# Fitting a nanobody to a STAS domain, side chain by side chain

A lone tryptophan sits in a helix of the STAS domain-containing protein from Poribacteria bacterium. Its broad aromatic ring is the landmark of a site that mixes hydrophobic side chains with polar and positively charged ones. A series of nanobody variants was ranked against this target.

Target sequence: MRGIPIEEGKVRANSQISIRHEGDIAIFDITGYLTDASESTLTEAYAEDAVQGAGKLLLNFERRSFITSSGFGEIIKLLWRIRDRGQVLRVAHPSNQVRNIFNTIGLSQSIGVFASEAAALEDF

Starting nanobody: QLQLVESGGGLVQAGGSMRLSCAASGSIIGQLMGWHRQAPGKQRELVAAIILDITFSDDSVKGRFTISRDNTKNTVYLQMNSLKVEDTAVYYCARIDISRWTFDYWGQGTQVTVSS

Folding the sequences together gives this model.
Amino acid sequence: MRGIPIEEGKVRANSQISIRHEGDIAIFDITGYLTDASESTLTEAYAEDAVQGAGKLLLNFERRSFITSSGFGEIIKLLWRIRDRGQVLRVAHPSNQVRNIFNTIGLSQSIGVFASEAAALEDF
Amino acid sequence: QLQLVESGGGLVQAGGSMRLSCAASGSIIGQLMGWHRQAPGKQRELVAAIILDITFSDDSVKGRFTISRDNTKNTVYLQMNSLKVEDTAVYYCARIDISRWTFDYWGQGTQVTVSS
């Protein structure tokens, strides 16, 4: 796996989001670049009835995943939607880039941000 | 205490353009700022938001409206192009508390009226 810098190179449309369910938790496994490009976005993944019916969501960033500015916009839209449904969000395994953005805007103190999936699932 | 003042609204014909300004009394660096609108009889809805260099907008205005900011002037802008009658609303600038996803500061609003 490899990351492609947004500011220099041409971005490949290779982001993948797969959904796992563990009880009342919907887990989004994110590989590659998270963007707003087409139907494989967080918006598309959230459209699943089982995801909308879950009480808890986890964004699990796989190794070498990366987020563009449009992908961060997808996270913001997700936060707007889950507020309407009373769902709770945690984030696991953010890259240094994602972690730095979350810390800068204060989001890491408001939603649970964890170093690993196991840590994020503990007491979830 | 942060104070926000919107300006730039008015009457415009459909298909026209308009730029709204939101002057902040203090630094907006690192703050999640947004433009919201409320049409008569409708709930307030998020139009666009910006934090750092990250922007997003509602699908109803995507490609037509652009949010931006000038940190040296502590000002947020909403450039509105290809205006439609359904864009008629009072437009509000606000700081959004991202943890609660609520507005903790906003201005008095500026009216935008789009005539056919």
């Amino acid at each position: 796996m490899r990351g492609i810098p947004i500011e220099e190179g041409k971005v490949r449309a290779n982001s993948q989001i797969s959904i796992r369910h563990e009880g009342d938790i919907a887990i989004f496994d994110i590989t590659g670049y998270l963007t707003d490009a087409s139907e494989s976005t967080l918006t598309e993944a959230y459209a699943e009835d089982a995801v909308q019916g879950a009480g808890k969501l986890l964004l699990n960033f796989e190794r070498r995943s990366f987020i563009t500015s449009s992908g961060f916009g997808e996270i913001i839209k997700l936060l707007w939607r889950i507020r309407d449904r009373g769902q709770v969000l945690r984030v696991a395994h953010p890259s240094n880039q994602v972690r730095n953005i979350f810390n800068t805007i204060g989001l890491s103190q408001s939603i649970g941000v964890f170093a690993s999936e196991a840590a994020a699932l503990e007491d979830f | 205490q942060l104070q926000l003042v919107e300006s730039g609204g008015g009457l415009v014909q459909a298909g026209g353009s308009m730029r709204l300004s939101c002057a902040a009394s203090g630094s907006i660096i690192g703050q999640l700022m947004g433009w919201h609108r409320q049409a008569p009889g409708k709930q307030r809805e998020l139009v666009a938001a910006i934090i750092l260099d990250i922007t997003f907008s509602d699908d109803s205005v995507k490609g037509r409206f652009t949010i931006s900011r000038d940190n040296t002037k502590n000002t947020v802008y909403l450039q509105m192009n290809s205006l439609k009658v359904e864009d008629t609303a009072v437009y509000y600038c606000a700081r959004i508390d991202i943890s609660r996803w609520t507005f903790d500061y906003w201005g008095q609003g500026t009216q935008v009226t789009v005539s056919s």

All structures and binding effects described here were predicted by computer rather than measured in a laboratory. Each candidate was built from, and compared with, the best design at that point, called the parent sequence. Residues are numbered sequentially along each chain, without an antibody numbering scheme.

## 1. Positions 30 and 51

This candidate combined G to N at position 30 in CDR1, the nanobody's first binding loop, with I to R at position 51 in CDR2. The starting design could not be placed reliably on the target, so neither old residue had assignable contacts.

Predicted affinity decreased, and the mutations were dropped. The placement remained uncertain, leaving no structural explanation.

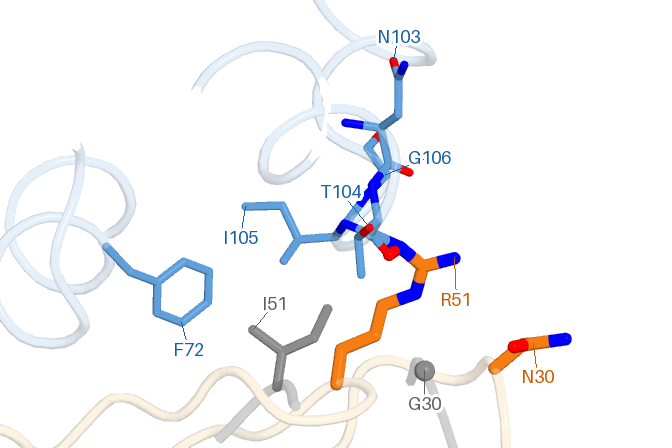
I to R at position 51 and G to N at position 30 near target F72, T104 and I105, with old side chains gray, new ones orange and target residues blue. Here and below, any dashes link polar atoms that lie close in one sampled model; the description keeps to bonds found in a majority of the models.

## 2. Positions 51 and 99

I to V at position 51 and S to G at position 99, in CDR3, trimmed two residues whose contacts were unknown.

Predicted affinity was essentially unchanged, so the parent sequence stayed. V51 rested against the hydrophobic target I105 and G99 grazed target S110, without a net benefit.

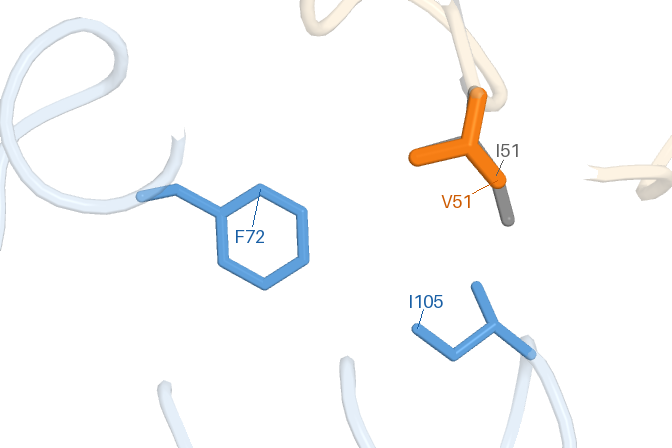
I to V at position 51, with target F72 and I105.

## 3. Position 101

W to Y at position 101 put a smaller aromatic ring into CDR3, where the tryptophan's partners were undefined.

The candidate was predicted to bind more weakly and was set aside. No dependable binding arrangement emerged to show why.

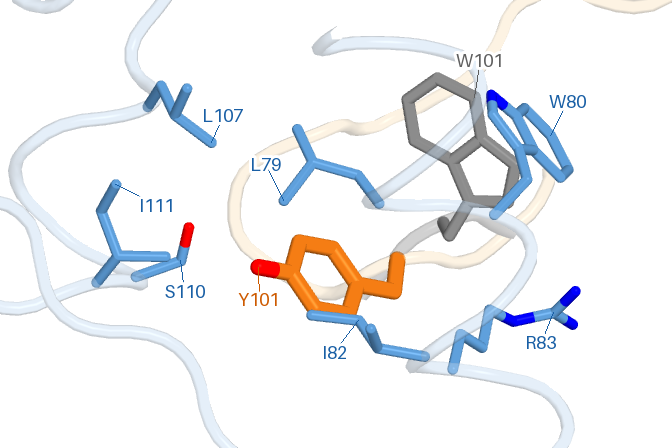
W to Y at position 101, with target L79, W80 and R83.

## 4. Positions 101 and 102

W to Y at position 101 came next with T to M at position 102. Neither original residue had established contacts.

Predicted affinity decreased, and the placement stayed unresolved. A neighboring methionine did not rescue the tyrosine, and neither was kept.

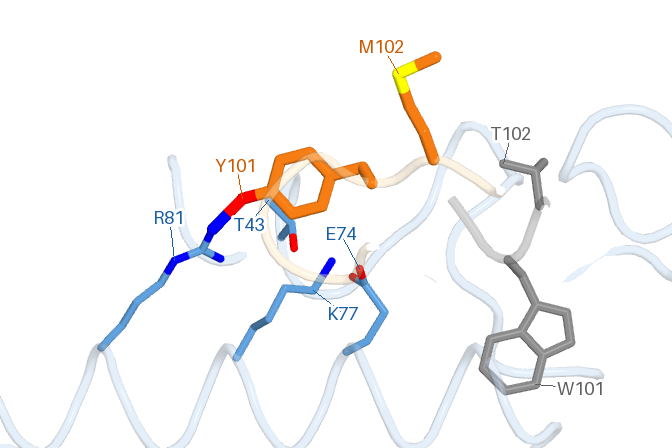
W to Y at position 101 and T to M at position 102, with the old binder overlaid on the new pose near target T43, E74, K77 and R81.

## 5. Positions 51 and 99

I to F at position 51 and S to F at position 99 added aromatic bulk at two sites with no settled partners in the parent sequence.

This pair was predicted to bind more weakly and was discarded. Its orientation on the target was too uncertain to implicate either ring.

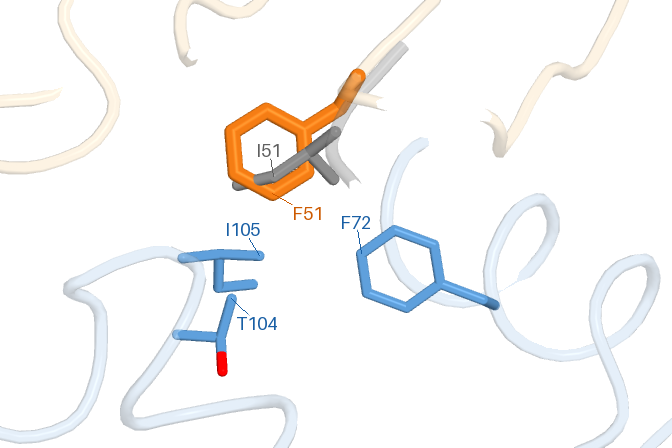
I to F at position 51, with target F72, T104 and I105.

## 6. Position 101

W to M at position 101 exchanged the binder's tryptophan, its contacts still undefined, for a flexible hydrophobic chain.

The modelled interface improved, and this became the parent sequence. M101 nestled against target L79 and W80 and formed a backbone hydrogen bond with target R83. Methionine could probably adapt to this helical surface in a way the rigid rings of tryptophan and tyrosine could not.

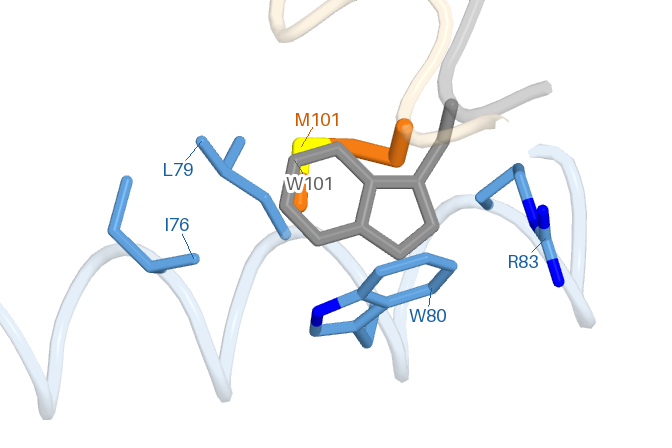
W to M at position 101, with target I76, L79, W80 and R83.

## 7. Positions 58 and 99

D to L at position 58 removed a charge from CDR2, while S to D at position 99 added one to CDR3. D58 had made no lasting target contact, and S99 had brushed target S110.

Predicted affinity decreased sharply, and both mutations were rejected. The nanobody lost its defined placement. A changed loop shape or an ill-placed charge might have been responsible, but the sparse contacts did not say.

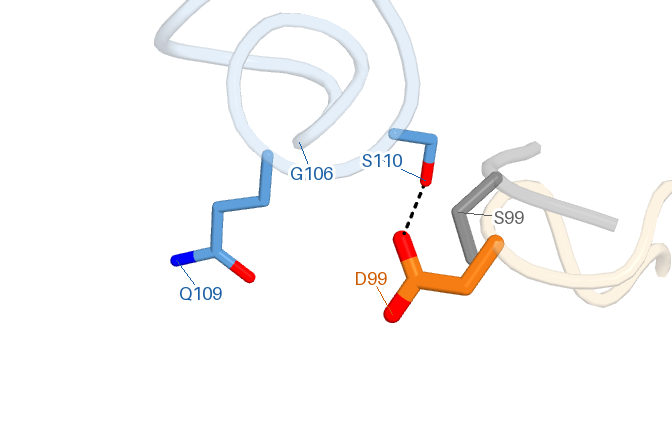
S to D at position 99, with target G106, Q109 and S110.

## 8. Positions 57 and 58

S to T at position 57 accompanied D to T at position 58. S57 had lightly touched target K77, while D58 had no regular partner on the target.

The candidate was predicted to bind much more weakly, had no reliable placement and was dropped. Both candidates lacking D58 fared badly, hinting that it supported CDR2's shape, although it was never changed alone.

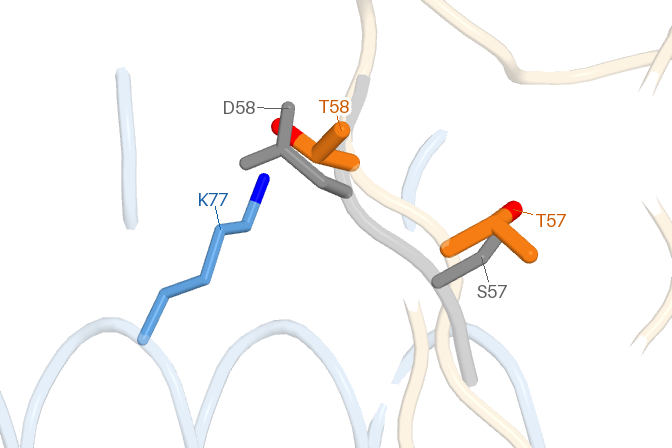
S to T at position 57 and D to T at position 58, with target K77.

## 9. Positions 55 and 100

T to Q at position 55 in CDR2 was paired with R to Y at position 100 in CDR3. The old residues had skimmed target S69 and R83, respectively.

Predicted affinity increased, and both mutations entered the parent sequence. The new residues made the same faint contacts, but binder I54 now packed against target I105. The benefit may therefore have been indirect, and could not be assigned to either mutation.

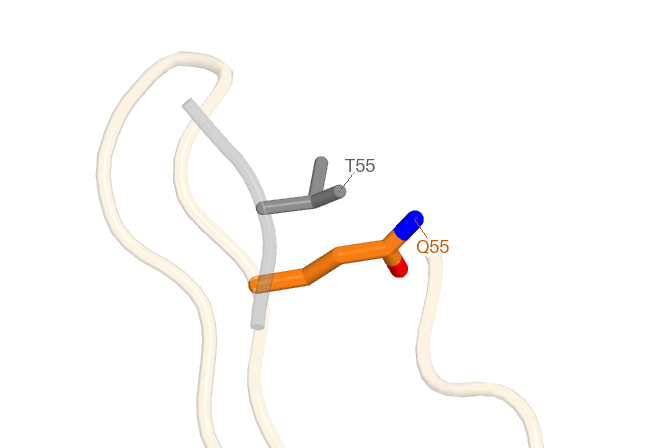
T to Q at position 55, with no target residue near enough to draw.

## 10. Position 101

M to V at position 101 shortened a residue that had lain against target L79, W80 and R83, with a backbone hydrogen bond to R83.

The modelled interface deteriorated severely, so methionine stayed. With valine, no trustworthy placement remained. Hydrophobicity alone was apparently insufficient: a short, branched chain probably lacked methionine's reach and flexibility.

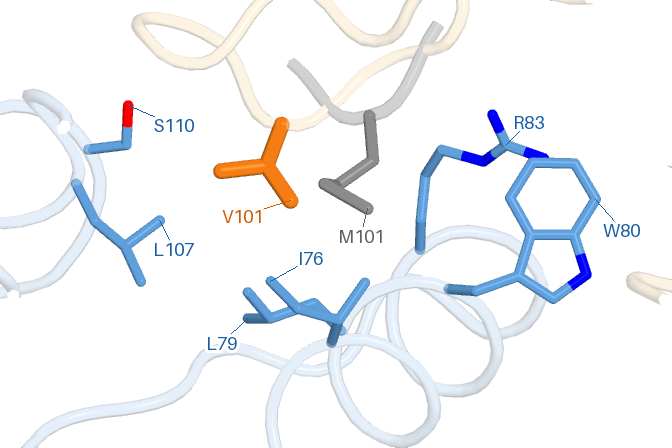
M to V at position 101, with target L79, W80 and R83.

## 11. Position 99

S to G at position 99 removed the side chain of a residue in glancing contact with target Q109 and S110.

Predicted affinity decreased, and serine was retained. G99 made a backbone hydrogen bond to target S110, but binder I54 lost its packing against target I105. Glycine's flexibility may have let the binder shift at the expense of that hydrophobic contact.

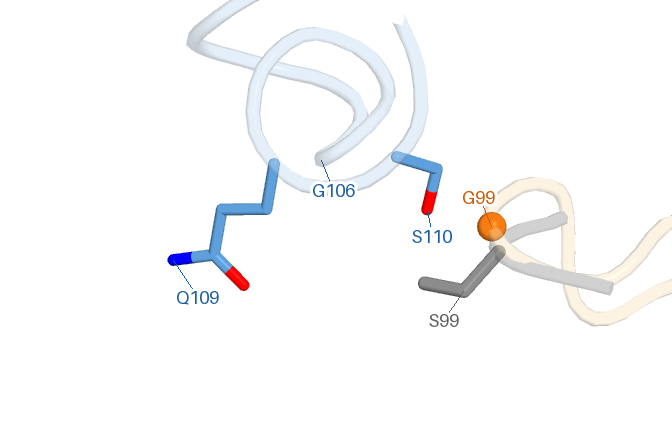
S to G at position 99, with target G106, Q109 and S110.

## 12. Positions 51 and 99

I to Y at position 51 came with S to N at position 99. I51 had packed against target I105, and S99 had grazed target Q109 and S110.

Predicted affinity decreased steeply, and neither mutation survived. The binding arrangement became uncertain. Tyrosine may have crowded target I105, consistent with the arginine and phenylalanine candidates, though each carried a second mutation.

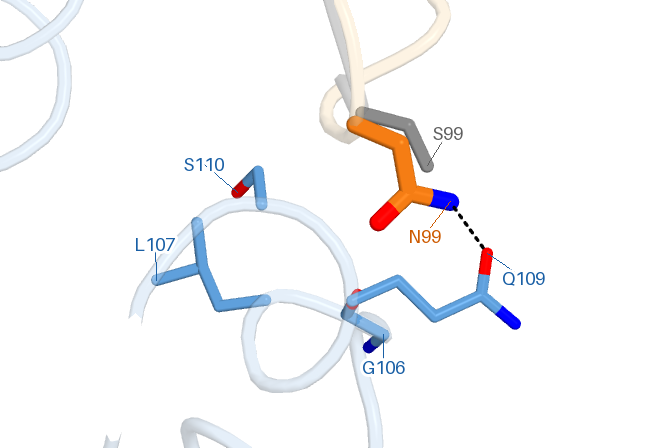
S to N at position 99, with target G106, L107, Q109 and S110.

## 13. Positions 51 and 53

I to V at position 51 and D to Y at position 53 both altered CDR2. I51 had leaned on target I105, while D53 had a backbone hydrogen bond to target S69.

The modelled interface deteriorated, leaving the parent sequence in place. V51 still reached target I105, but binder I54 no longer packed there, and Y53 only brushed target S69. The lost packing and hydrogen bond plausibly explained the decline.

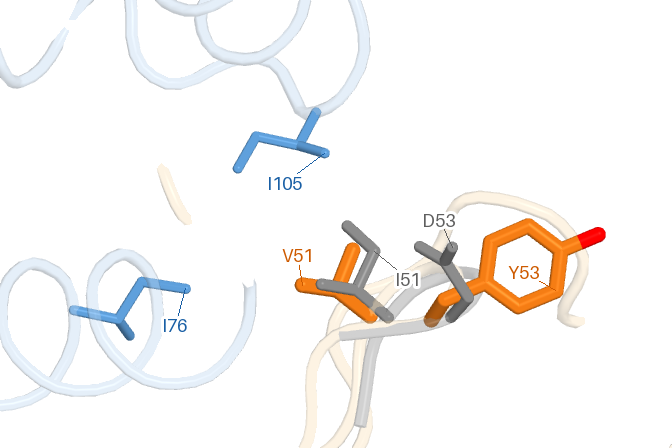
I to V at position 51 and D to Y at position 53, with target I76 and I105.

## 14. Position 54

I to L at position 54 moved the branch point of a side chain that had rested on target F72 and I105.

The candidate was predicted to bind more weakly and was not kept. L54 held on to target F72 but traded I105 for S69. Binder I51 gained packing with F72, and binder Q55 a backbone hydrogen bond to S69, while framework K62 lost its hydrogen bond to the backbone of target D36. Isoleucine's shape seemingly suited this patch better.

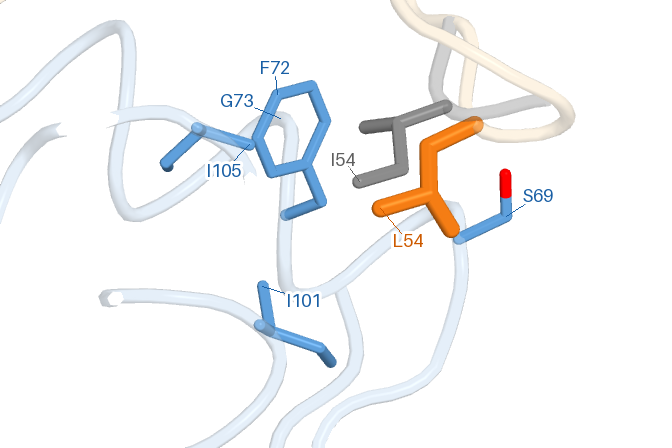
I to L at position 54, with target S69, F72 and I105.

## 15. Positions 97 and 98

In CDR3, D to N at position 97 joined I to F at position 98. D97 had no persistent target contact, and I98 had packed against target L107.

Predicted affinity decreased, and the pair was dropped. N97 remained unengaged, whereas F98 reached target L79, I105 and L107 and made a backbone hydrogen bond to S110. However, binder D53 and K62 lost their hydrogen bonds, and I54 lost its packing on target I105. The larger ring may have gained local contacts by displacing the rest of the binder.

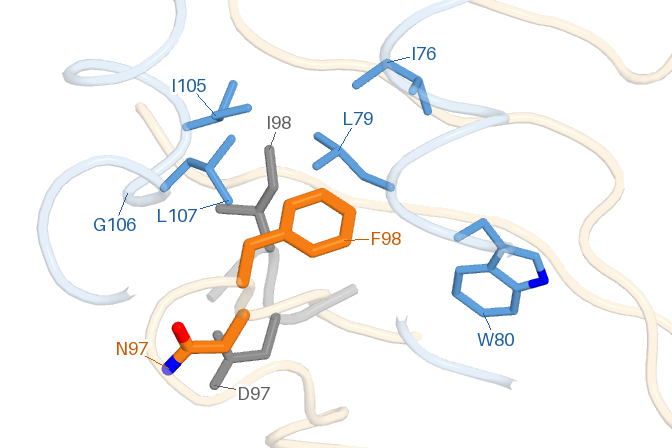
I to F at position 98 and D to N at position 97, with target L79, I105 and L107.

## 16. Positions 100 and 103

Y to R at position 100 restored the starting residue, alongside F to V at position 103 in CDR3. Y100 had skimmed target R83, and F103 had packed against target W80.

The candidate was predicted to bind far more tightly and became the parent sequence. Yet R100 had no stable target contact, V103 only grazed W80, and binder M101 lost its backbone hydrogen bond to R83. These contacts did not explain the gain. Reduced crowding around W80 was one possibility, but neither mutation was tested alone.

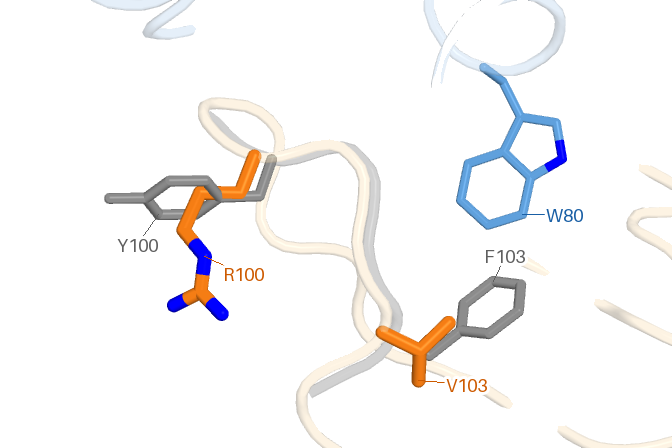
F to V at position 103 and Y to R at position 100, with target W80.

## 17. Positions 57 and 103

S to D at position 57 was combined with V to M at position 103. S57 had formed a backbone hydrogen bond with target K77, and V103 had lightly touched target W80.

The modelled interface deteriorated greatly, and both mutations were rejected. The new residues preserved those contacts and binder M101 regained its bond to target R83, but binder I54 lost its packing on target I105. Either the added charge or the longer side chain could have shifted the fit.

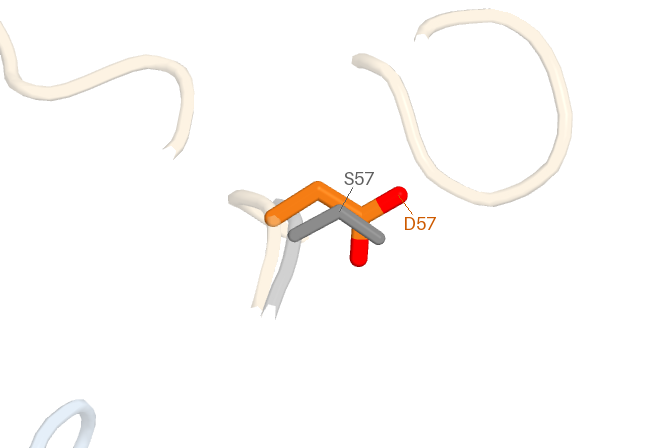
S to D at position 57, with no target residue near enough to draw.

## What this target wants from a binder

Candidate 16 was best overall, predicted to bind far more tightly than the start. It carried T to Q at position 55, W to M at position 101 and F to V at position 103.

Final nanobody: QLQLVESGGGLVQAGGSMRLSCAASGSIIGQLMGWHRQAPGKQRELVAAIILDIQFSDDSVKGRFTISRDNTKNTVYLQMNSLKVEDTAVYYCARIDISRMTVDYWGQGTQVTVSS

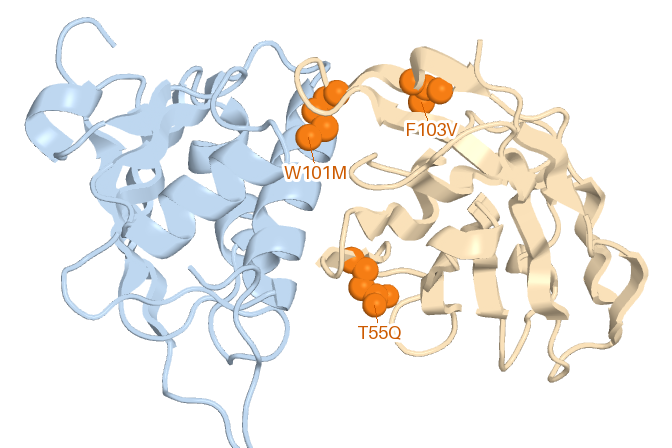
The final complex, with the target pale blue, the binder pale orange and side chains differing from the start as orange spheres.

The predictions favored hydrophobic cover for two target patches. Around target W80 sat binder H36, L46, I96 and M101, with the methionine also reaching target L79 and R83. Around target I105 sat binder I51, I54 and I98, while binder F56 lay across target G73, I76 and K77. Polar links completed the interface: binder D53, S57 and K62 made backbone-mediated hydrogen bonds with target S69, K77 and D36, respectively, and binder D59 formed a salt bridge with K77.

The clearest predicted preferences were flexible methionine over rings or valine at binder position 101, isoleucine over leucine at 54, and serine over glycine at 99. Paired mutations more tentatively favored compact aliphatic residues at 51, 98 and 103, and keeping D53, S57 and D58. The predictions also argued against trading away the packing of binder I54 on target I105: every candidate that lost it ranked lower, even when it gained a hydrogen bond elsewhere.